Reading the interface of a minibinder against a DUF2188 protein

The surface this binder covers is a stretch of beta strands and adjoining loops on a DUF2188 domain-containing protein from Phenylobacterium. Nonpolar side chains lie there among polar and charged ones, facing a helical minibinder of 75 residues.

Target sequence: MSDSLPTSERSARYQLAFLTDEWEWEADLVAPGPDQARAAARQALLDLVRKEKPALACVTLLEGAVKVGVWDWVQEQAVWTPL

Starting binder sequence: VRRGRPGESDAEAAWRARALVERILTFPRLRRAFRSQGTNEGTKKAYRKYLRHFALEPSDEEADRTAREIRRALA

Modelled complex:
């Protein structure tokens, strides 16, 4: 039996909560673990900023009901705040 | 402002909240986003939403007071 099976629970389910000056919304995110989820959330923020160029932008990563942290767009940089 | 993270003191939470207010008042696009709320209630809601994304929850009084501060600064 492979030890990788528990790892691949095989991908954990996360949520991304988006906030801009115009809108807020949520999206599902599936990732192998918390490091990958954080990186995917960062990319989601960068994509949002590139496409919509919002004045205010942040992406909060959730695992279940727990807020893991937030990527915030500050002075042309994505900044992570663990929660 | 209430703690947003395990182990965070009220003082630390207040510093984070103040930093976010300073961001709102400093950056032109954020200033515009908050100015466009139009009313104190709208500004208060926007402020509360922004802080909640950082796991911060101001009391109703703090949110109201801060919304008034933001509106004065952006007038």
């Amino acid at each position: 039996m492979s030890d990788s099976l528990p790892t691949s629970e095989r991908s954990a389910r996360y949520q991304l909560a988006f906030l801009t000056d115009e809108w807020e919304w949520e999206a599902d995110l599936v990732a192998p673990g918390p490091d990958q989820a954080r990186a995917a959330a960062r990319q989601a923020l960068l994509d949002l900023v590139r496409k919509e160029k919002p004045a205010l932008a942040c992406v909060t990563l959730l695992e279940g009901a727990v807020k893991v942290g937030v990527w915030d767009w500050v002075q042309e940089q994505a900044v992570w705040t663990p929660l | 402002v209430r703690r947003g993270r395990p182990g965070e003191s009220d003082a630390e939470a207040a510093w984070r909240a103040r930093a976010l207010v300073e961001r709102i008042l400093t950056f032109p696009r954020l200033r515009r986003a908050f100015r466009s709320q139009g009313t104190n209630e709208g500004t208060k809601k926007a402020y509360r939403k922004y802080l909640r994304h950082f796991a911060l929850e101001p009391s109703d009084e703090e949110a109201d007071r801060t919304a008034r501060e933001i509106r004065r600064a952006l007038a």

All structures and outcomes here are computed, not measured, with each effect coming from a comparison of predicted interfaces. Every mutant is built on the template, meaning the best design so far, and is judged against it. Substitutions are always in the binder.

Problem: A mutant has glutamate in place of Arg5 and tyrosine in place of Arg29. Arg5, in a loop, hydrogen-bonds to the backbone of target Pro82 and touches target Leu83, while Arg29, in helix 2, rests against target Ala55. What follows?

Solution: Predicted binding is reduced, and the starting design remains the template. The mutant cannot be placed reliably on the target. Losing positive charge near an acidic protein may matter, but the effects of the two substitutions cannot be separated.

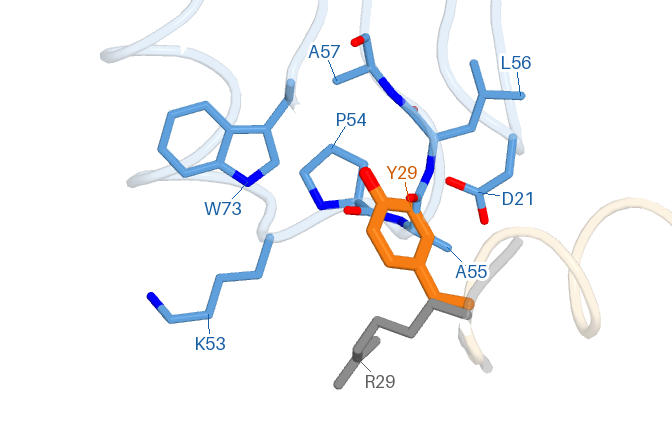
Tyrosine (orange) in place of Arg29 (gray), overlaid on the earlier pose, with target residues including Pro54, Ala55 and Leu56 in blue. These views use one predicted model apiece and draw its polar contacts as dashes; the text counts only contacts that most of the models share.

Problem: His53, in helix 3, touches the target's Ala17, Leu19 and Cys58 and hydrogen-bonds to its Thr60. What does valine in place of His53 do?

Solution: Predicted binding is essentially unchanged, so the template stays. Valine meets target Leu19, Cys58 and Val70, while the bonds to Thr60 disappear and binder Tyr50 loses touch with target Leu19. The new nonpolar contact may offset these losses.

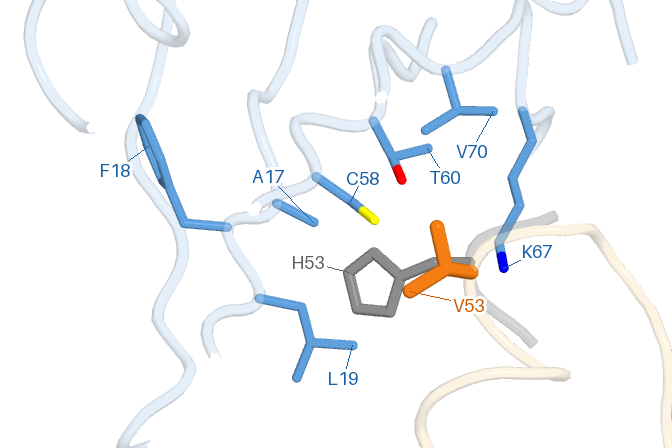
Valine in place of His53, near target Ala17, Leu19, Cys58, Thr60 and Val70.

Problem: Phe27, in the loop between helices 1 and 2, lies against target Gln75. How does a mutant with aspartate in place of Phe27 fare?

Solution: The modelled interaction gets much stronger, and this mutant becomes the template. Asp27 touches target Val74 and hydrogen-bonds to the backbone of target Gln75. A short carboxylate can accept a bond from a backbone amide, as a phenyl ring cannot, which probably helps fix the loop against the target.

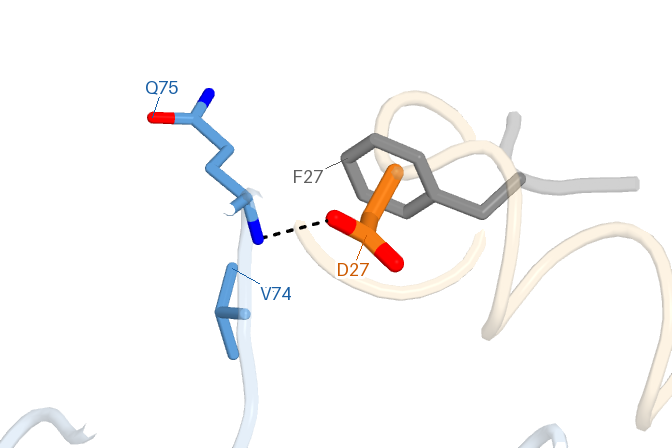
Aspartate in place of Phe27, beside target Val74 and Gln75.

Problem: Phe54, in helix 3, sits against the target's Val70, Asp72 and Thr81. What comes of isoleucine in place of Phe54?

Solution: Predicted affinity decreases sharply, and Phe54 is kept. No dependable binding position emerges. Isoleucine is also hydrophobic, so the likely difference is shape: a branched chain covers the strands differently from a flat ring.

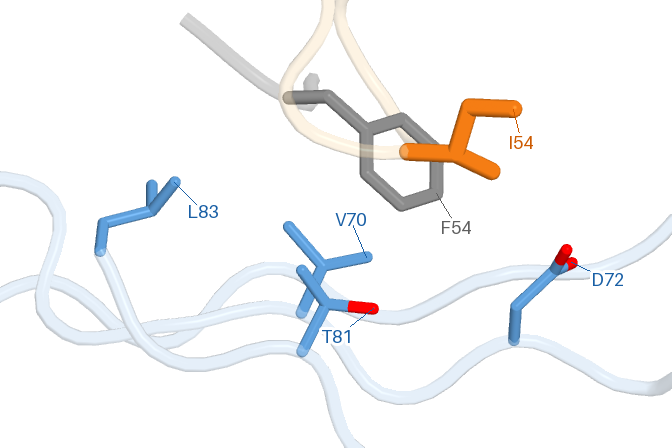
Isoleucine in place of Phe54, with target Val70, Asp72, Thr81 and Leu83.

Problem: In the template carrying Asp27, His53 still contacts target Ala17, Leu19 and Cys58 and bonds to target Thr60. What does valine in place of His53 do in this setting?

Solution: Again the modelled interaction stays about level, and histidine is retained. Valine touches target Leu19, Cys58 and Val70. Binder Tyr50 trades target Leu19 for Cys58, and binder Ala33 and Phe34 lose contact with target Leu56. The hydrogen bonds at position 53 appear replaceable by nonpolar contact.

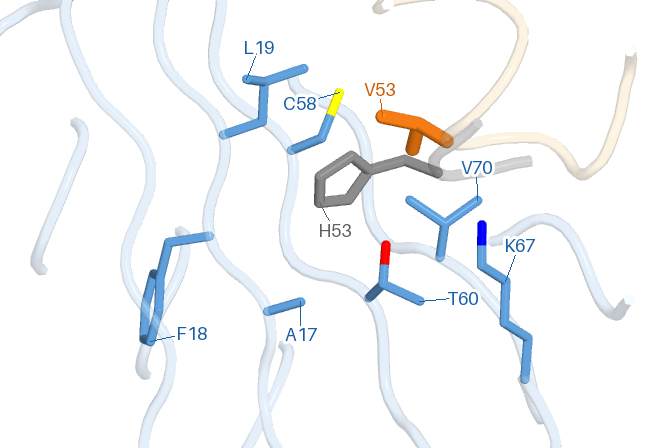
Valine in place of His53, shown among target Leu19, Cys58, Thr60 and Val70.

Problem: Arg23, in helix 1, forms a salt bridge with target Asp72 and touches target Val74, while Phe54 covers target Val70, Asp72 and Thr81. What happens with alanine in place of Arg23 and arginine in place of Phe54?

Solution: The pair is expected to hurt greatly and is not carried forward. The binder's placement becomes uncertain. Removing both a salt bridge and a ring around target Asp72 is a plausible cause, though this mutant cannot show the share of each.

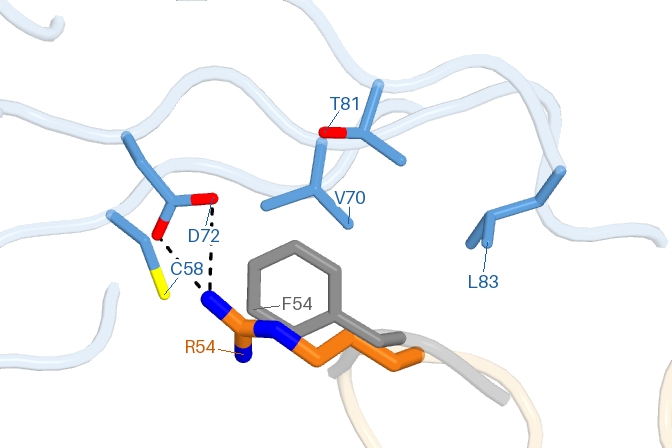
Arginine in place of Phe54, near target Cys58, Val70, Asp72 and Thr81.

Problem: Lys49, in helix 3, lies along target Leu19 and Glu24 and forms a salt bridge with the latter. What is the effect of serine in place of Lys49?

Solution: Predicted binding is greatly reduced, so lysine stays. The prediction settles on no trustworthy arrangement. Serine is short and neutral, and presumably supplies neither the charge that pairs with the glutamate nor the hydrocarbon stem that covers the leucine.

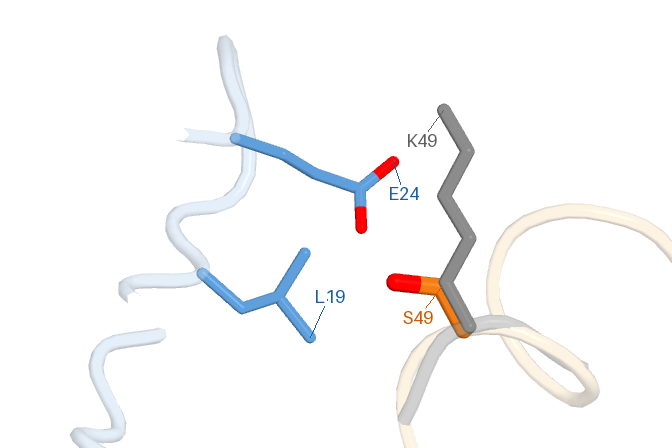
Serine in place of Lys49, overlaid on the earlier pose beside target Leu19 and Glu24.

Problem: Ala33, in helix 2, touches Ala55 and Leu56 in a target loop. How does glutamate in place of Ala33 compare?

Solution: The modelled interaction gets far weaker, and the template is unaltered. With no reliable complex to inspect, one can only infer that glutamate crowds a close contact and may also be repelled by nearby target Asp21.

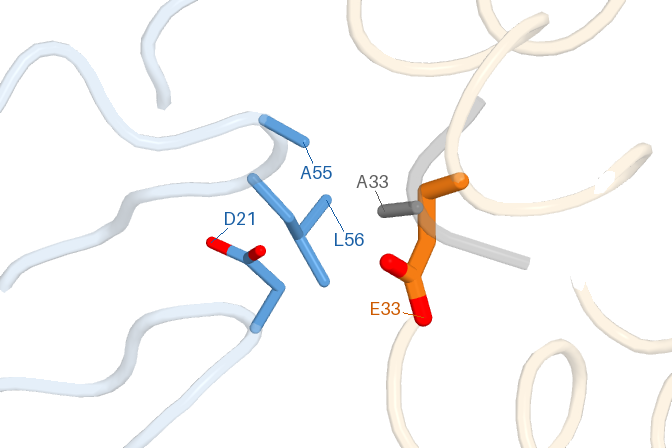
Glutamate in place of Ala33, with target Asp21, Ala55 and Leu56.

Problem: Leu30, in helix 2, rests on target Leu56. What results from alanine in place of Leu30?

Solution: A large decrease in predicted affinity follows, and leucine is kept. Alanine only grazes target Ala55 and Leu56. Its methyl group seems too short to reproduce the snug hydrophobic fit of leucine against leucine.

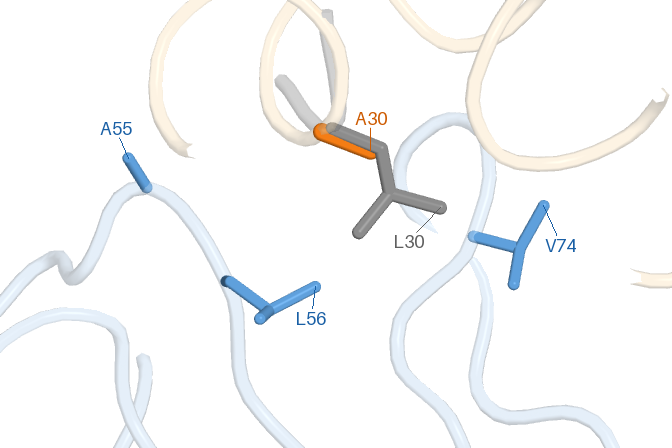
Alanine in place of Leu30, near target Ala55, Leu56 and Val74.

Problem: Tyr50, in helix 3, contacts the target's Leu19, Leu56 and Asp72, and hydrogen-bonds to that aspartate. What about tryptophan in place of Tyr50?

Solution: This substitution is expected to hurt badly and is set aside. The mutant has no well-defined position on the target. Tryptophan can donate a hydrogen bond, but its broad, rigid ring probably cannot aim the donor at target Asp72 within the available space.

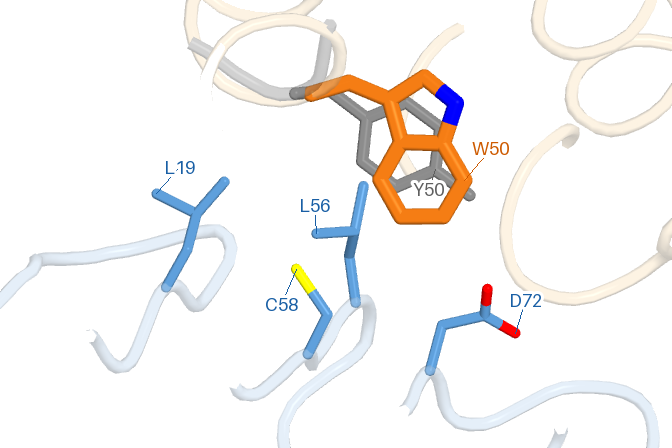
Tryptophan in place of Tyr50, among target Leu19, Leu56, Cys58 and Asp72.

Problem: Return to binder Leu30 and its contact with target Leu56. How does tryptophan in place of Leu30 fare?

Solution: Predicted binding is strongly reduced, leaving the template as it is. How the chains would meet is unclear. Since alanine also does poorly here, the position seems to need a side chain of about leucine's size.

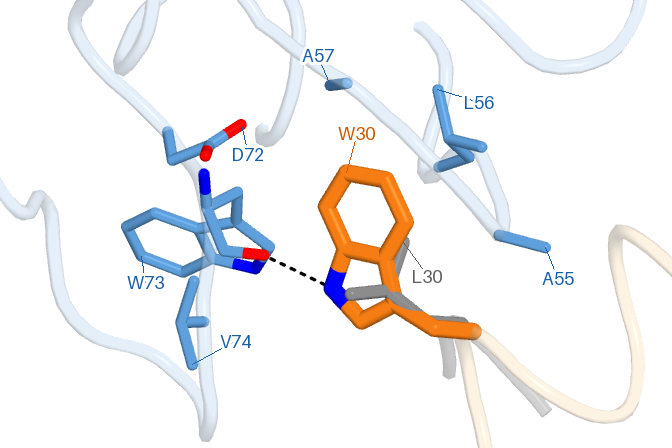
Tryptophan in place of Leu30, with target Ala55, Leu56, Asp72, Trp73 and Val74.

Problem: Another mutant puts tryptophan in place of Ala33, whose methyl group meets target Ala55 and Leu56. What is the result?

Solution: Predicted affinity decreases steeply, and alanine stays. No convincing complex forms in the prediction. Tryptophan is uncharged, so its result alongside that of glutamate suggests that bulk alone is a problem here.

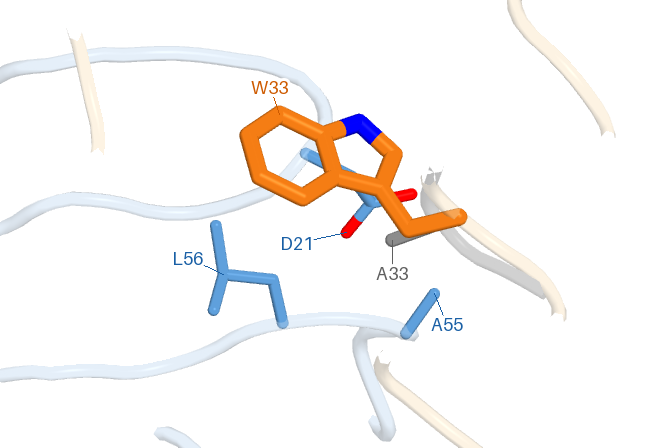
Tryptophan in place of Ala33, beside target Asp21, Ala55 and Leu56.

Problem: What does methionine in place of Phe54 do, where the ring lies over target Val70, Asp72 and Thr81?

Solution: The modelled interaction gets much weaker, so the ring is retained. The binding geometry is left in doubt. Neither flexible methionine nor branched isoleucine stands in for phenylalanine, which points to a need for its broad aromatic face.

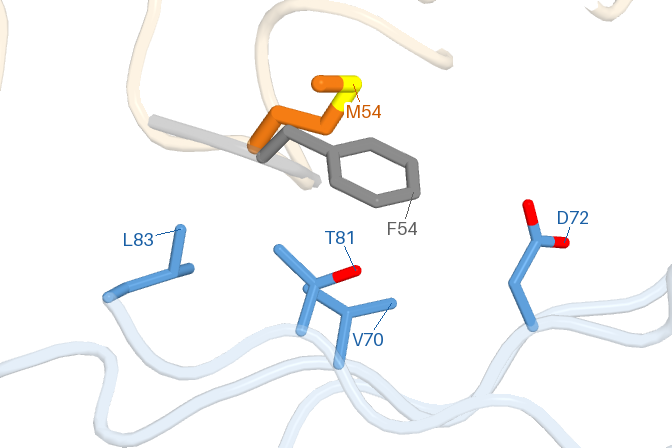
Methionine in place of Phe54, overlaid on the earlier pose near target Val70, Asp72 and Thr81.

Problem: In this template, Arg29 hydrogen-bonds to the backbone of target Pro54, touches target Ala55 and forms a salt bridge with target Glu76. Ala33 meets target Ala55 and Leu56. What follows from tryptophan in place of Arg29 together with aspartate in place of Ala33?

Solution: Predicted binding is reduced by a wide margin, and neither substitution is kept. The mutant cannot be positioned with confidence. The lost salt bridge, a new negative charge near target Asp21, or both could be responsible.

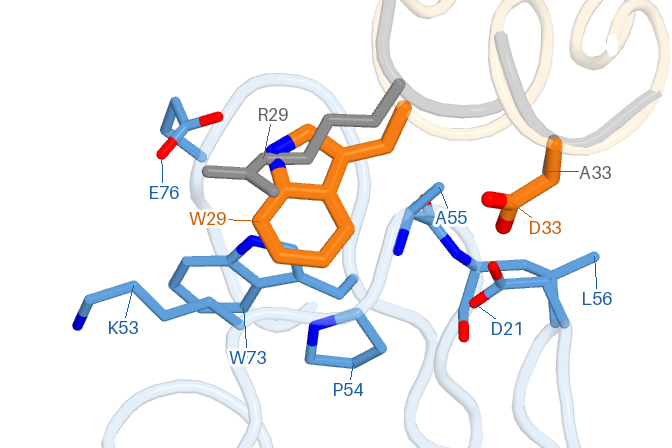
Tryptophan in place of Arg29 and aspartate in place of Ala33, overlaid on the earlier pose with target Asp21, Pro54, Ala55, Leu56 and Glu76.

Problem: Tyr50 lies against target Leu19 and Leu56 while bonding to target Asp72. How does serine in place of Tyr50 compare?

Solution: Serine is expected to hurt severely, and tyrosine remains. No reliable placement is found. Serine keeps a hydroxyl, but probably holds it too close to the binder's backbone to reach target Asp72.

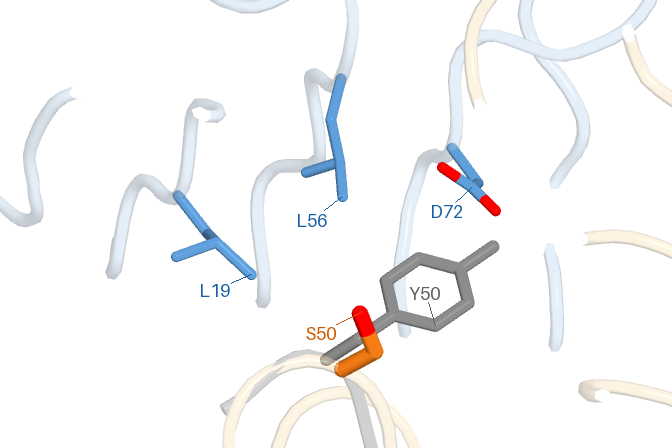
Serine in place of Tyr50, overlaid on the earlier pose with target Leu19, Leu56 and Asp72.

Problem: Neither Trp15, in helix 1, nor Ala46, in helix 3, touches the target consistently. What happens with arginine in place of Trp15 and leucine in place of Ala46?

Solution: Predicted affinity increases greatly, and both substitutions join Asp27 in the template. Leu46 reaches target Asp21 and Leu56, while Arg15 makes no lasting contact. Binder Ala33 also gains contact with target Asp21, and binder His53 with target Thr60. Extra burial of target Leu56 is a reasonable explanation, but neither substitution is tested alone, so the gain belongs to the pair.

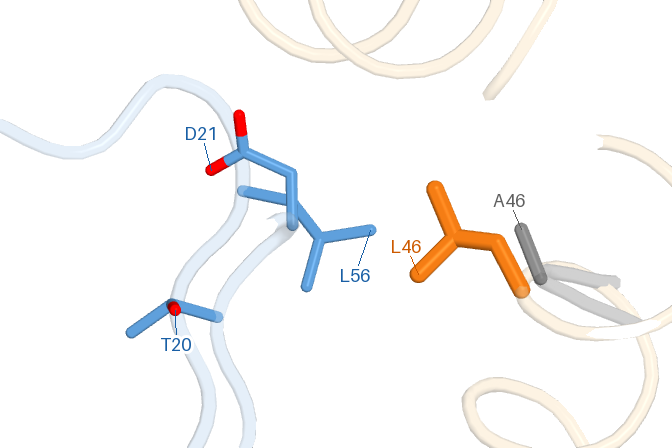
Leucine in place of Ala46, near target Thr20, Asp21 and Leu56.

Problem: Ala33 now touches target Asp21, Ala55 and Leu56, and its helix 2 neighbour Phe34 touches target Leu56. What comes of leucine in place of Ala33 and leucine in place of Phe34?

Solution: The modelled interaction gets weaker, and the template stands. Leu33 meets target Asp21 and Ala55, but neither new leucine holds on to target Leu56. Binder Asp27 loses its bond to target Gln75, and binder Arg29 its salt bridge with target Glu76. New hydrogen bonds to the target backbone, from Arg23 to Trp73 and from Arg29 to Lys53 and Pro54, apparently do not compensate. Either substitution may shift helix 2.

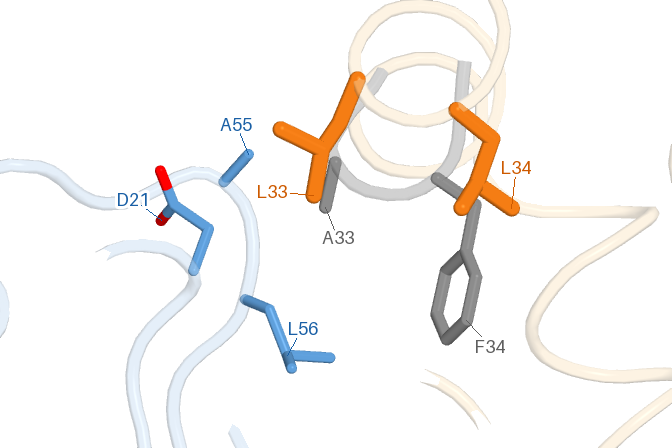
Leucines in place of Ala33 and Phe34, with target Asp21, Ala55 and Leu56.

Problem: Arg2, in the binder's opening loop, has no consistent contact with the target. What does methionine in place of Arg2 do?

Solution: Predicted binding is improved, and Met2 enters the template. Methionine has no regular partner on the target either, so the contacts do not explain the gain.

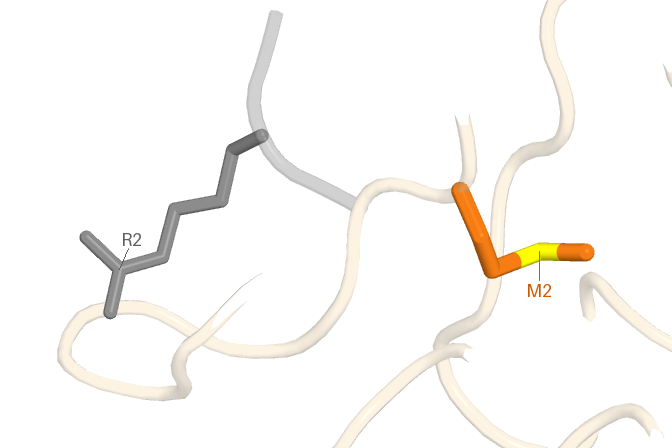
Methionine in place of Arg2, with the earlier binder overlaid on the new pose and no target residue near enough to draw.

Problem: Tyr50 still contacts target Leu19 and Leu56 and hydrogen-bonds to target Asp72. What is the effect of arginine in place of Tyr50?

Solution: Predicted affinity holds about steady, and the template keeps tyrosine. Arg50 forms a salt bridge with target Asp72 but lacks the leucine contacts. Binder Arg23 leaves target Val74 and bonds to target Thr81, while target Glu24 loses its salt bridge with binder Lys49 and gains a hydrogen bond with binder His53. Given the tryptophan and serine results on an earlier template, reaching target Asp72 with a well-placed donor seems to be what counts.

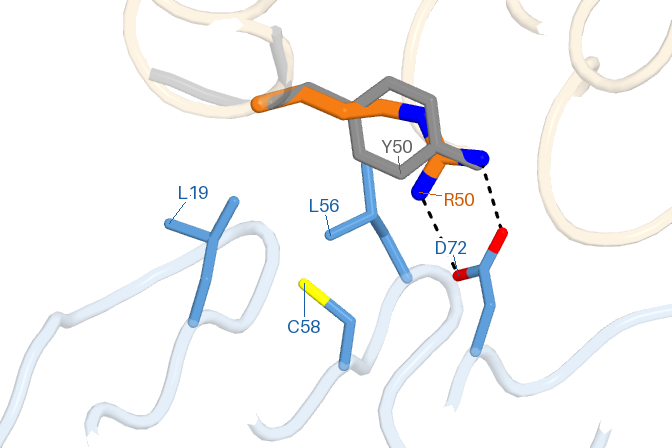
Arginine in place of Tyr50, among target Leu19, Leu56, Cys58 and Asp72.

The best design overall has methionine in place of Arg2, arginine in place of Trp15, aspartate in place of Phe27 and leucine in place of Ala46. Its predicted binding is far better than that of the start, and its interface is modelled with confidence.

Final binder sequence: VMRGRPGESDAEAARRARALVERILTDPRLRRAFRSQGTNEGTKKLYRKYLRHFALEPSDEEADRTAREIRRALA

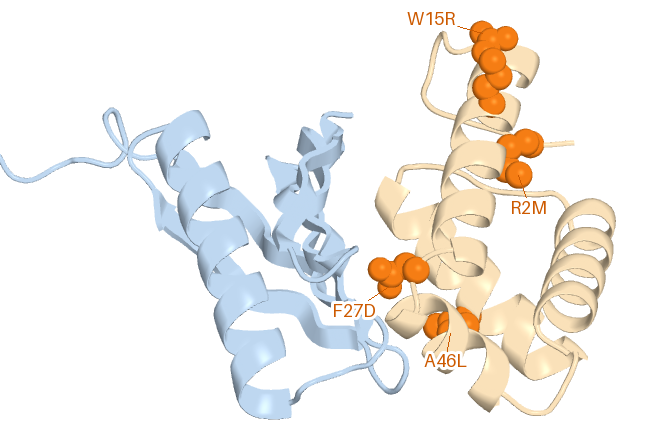
The whole final complex, with the target pale blue, the binder pale orange and the side chains that differ from the start as orange spheres.

The predictions favor a binder that surrounds target Leu56 with closely fitted side chains: Leu30, Ala33 and Phe34 from helix 2, and Leu46 and Tyr50 from helix 3. Position 30 does best with leucine and position 33 with alanine, while the evidence for Leu46 is shared with Arg15. Over target Val70 and Thr81, they favor the flat ring of binder Phe54.

Around this core they favor matched polar groups: binder Asp27 at the backbone of target Gln75, and binder Lys49 beside target Glu24. Binder Arg23 and Arg29 pair with target Asp72 and Glu76 respectively, although neither is tested alone. Position 50 suits a long donor that reaches target Asp72, whether tyrosine or arginine, and position 53 accepts histidine or valine. The changes expected to hurt are bulk or negative charge at 33, a much smaller or larger residue at 30, serine at 49 or 50, tryptophan at 50, and loss of the aromatic ring at 54.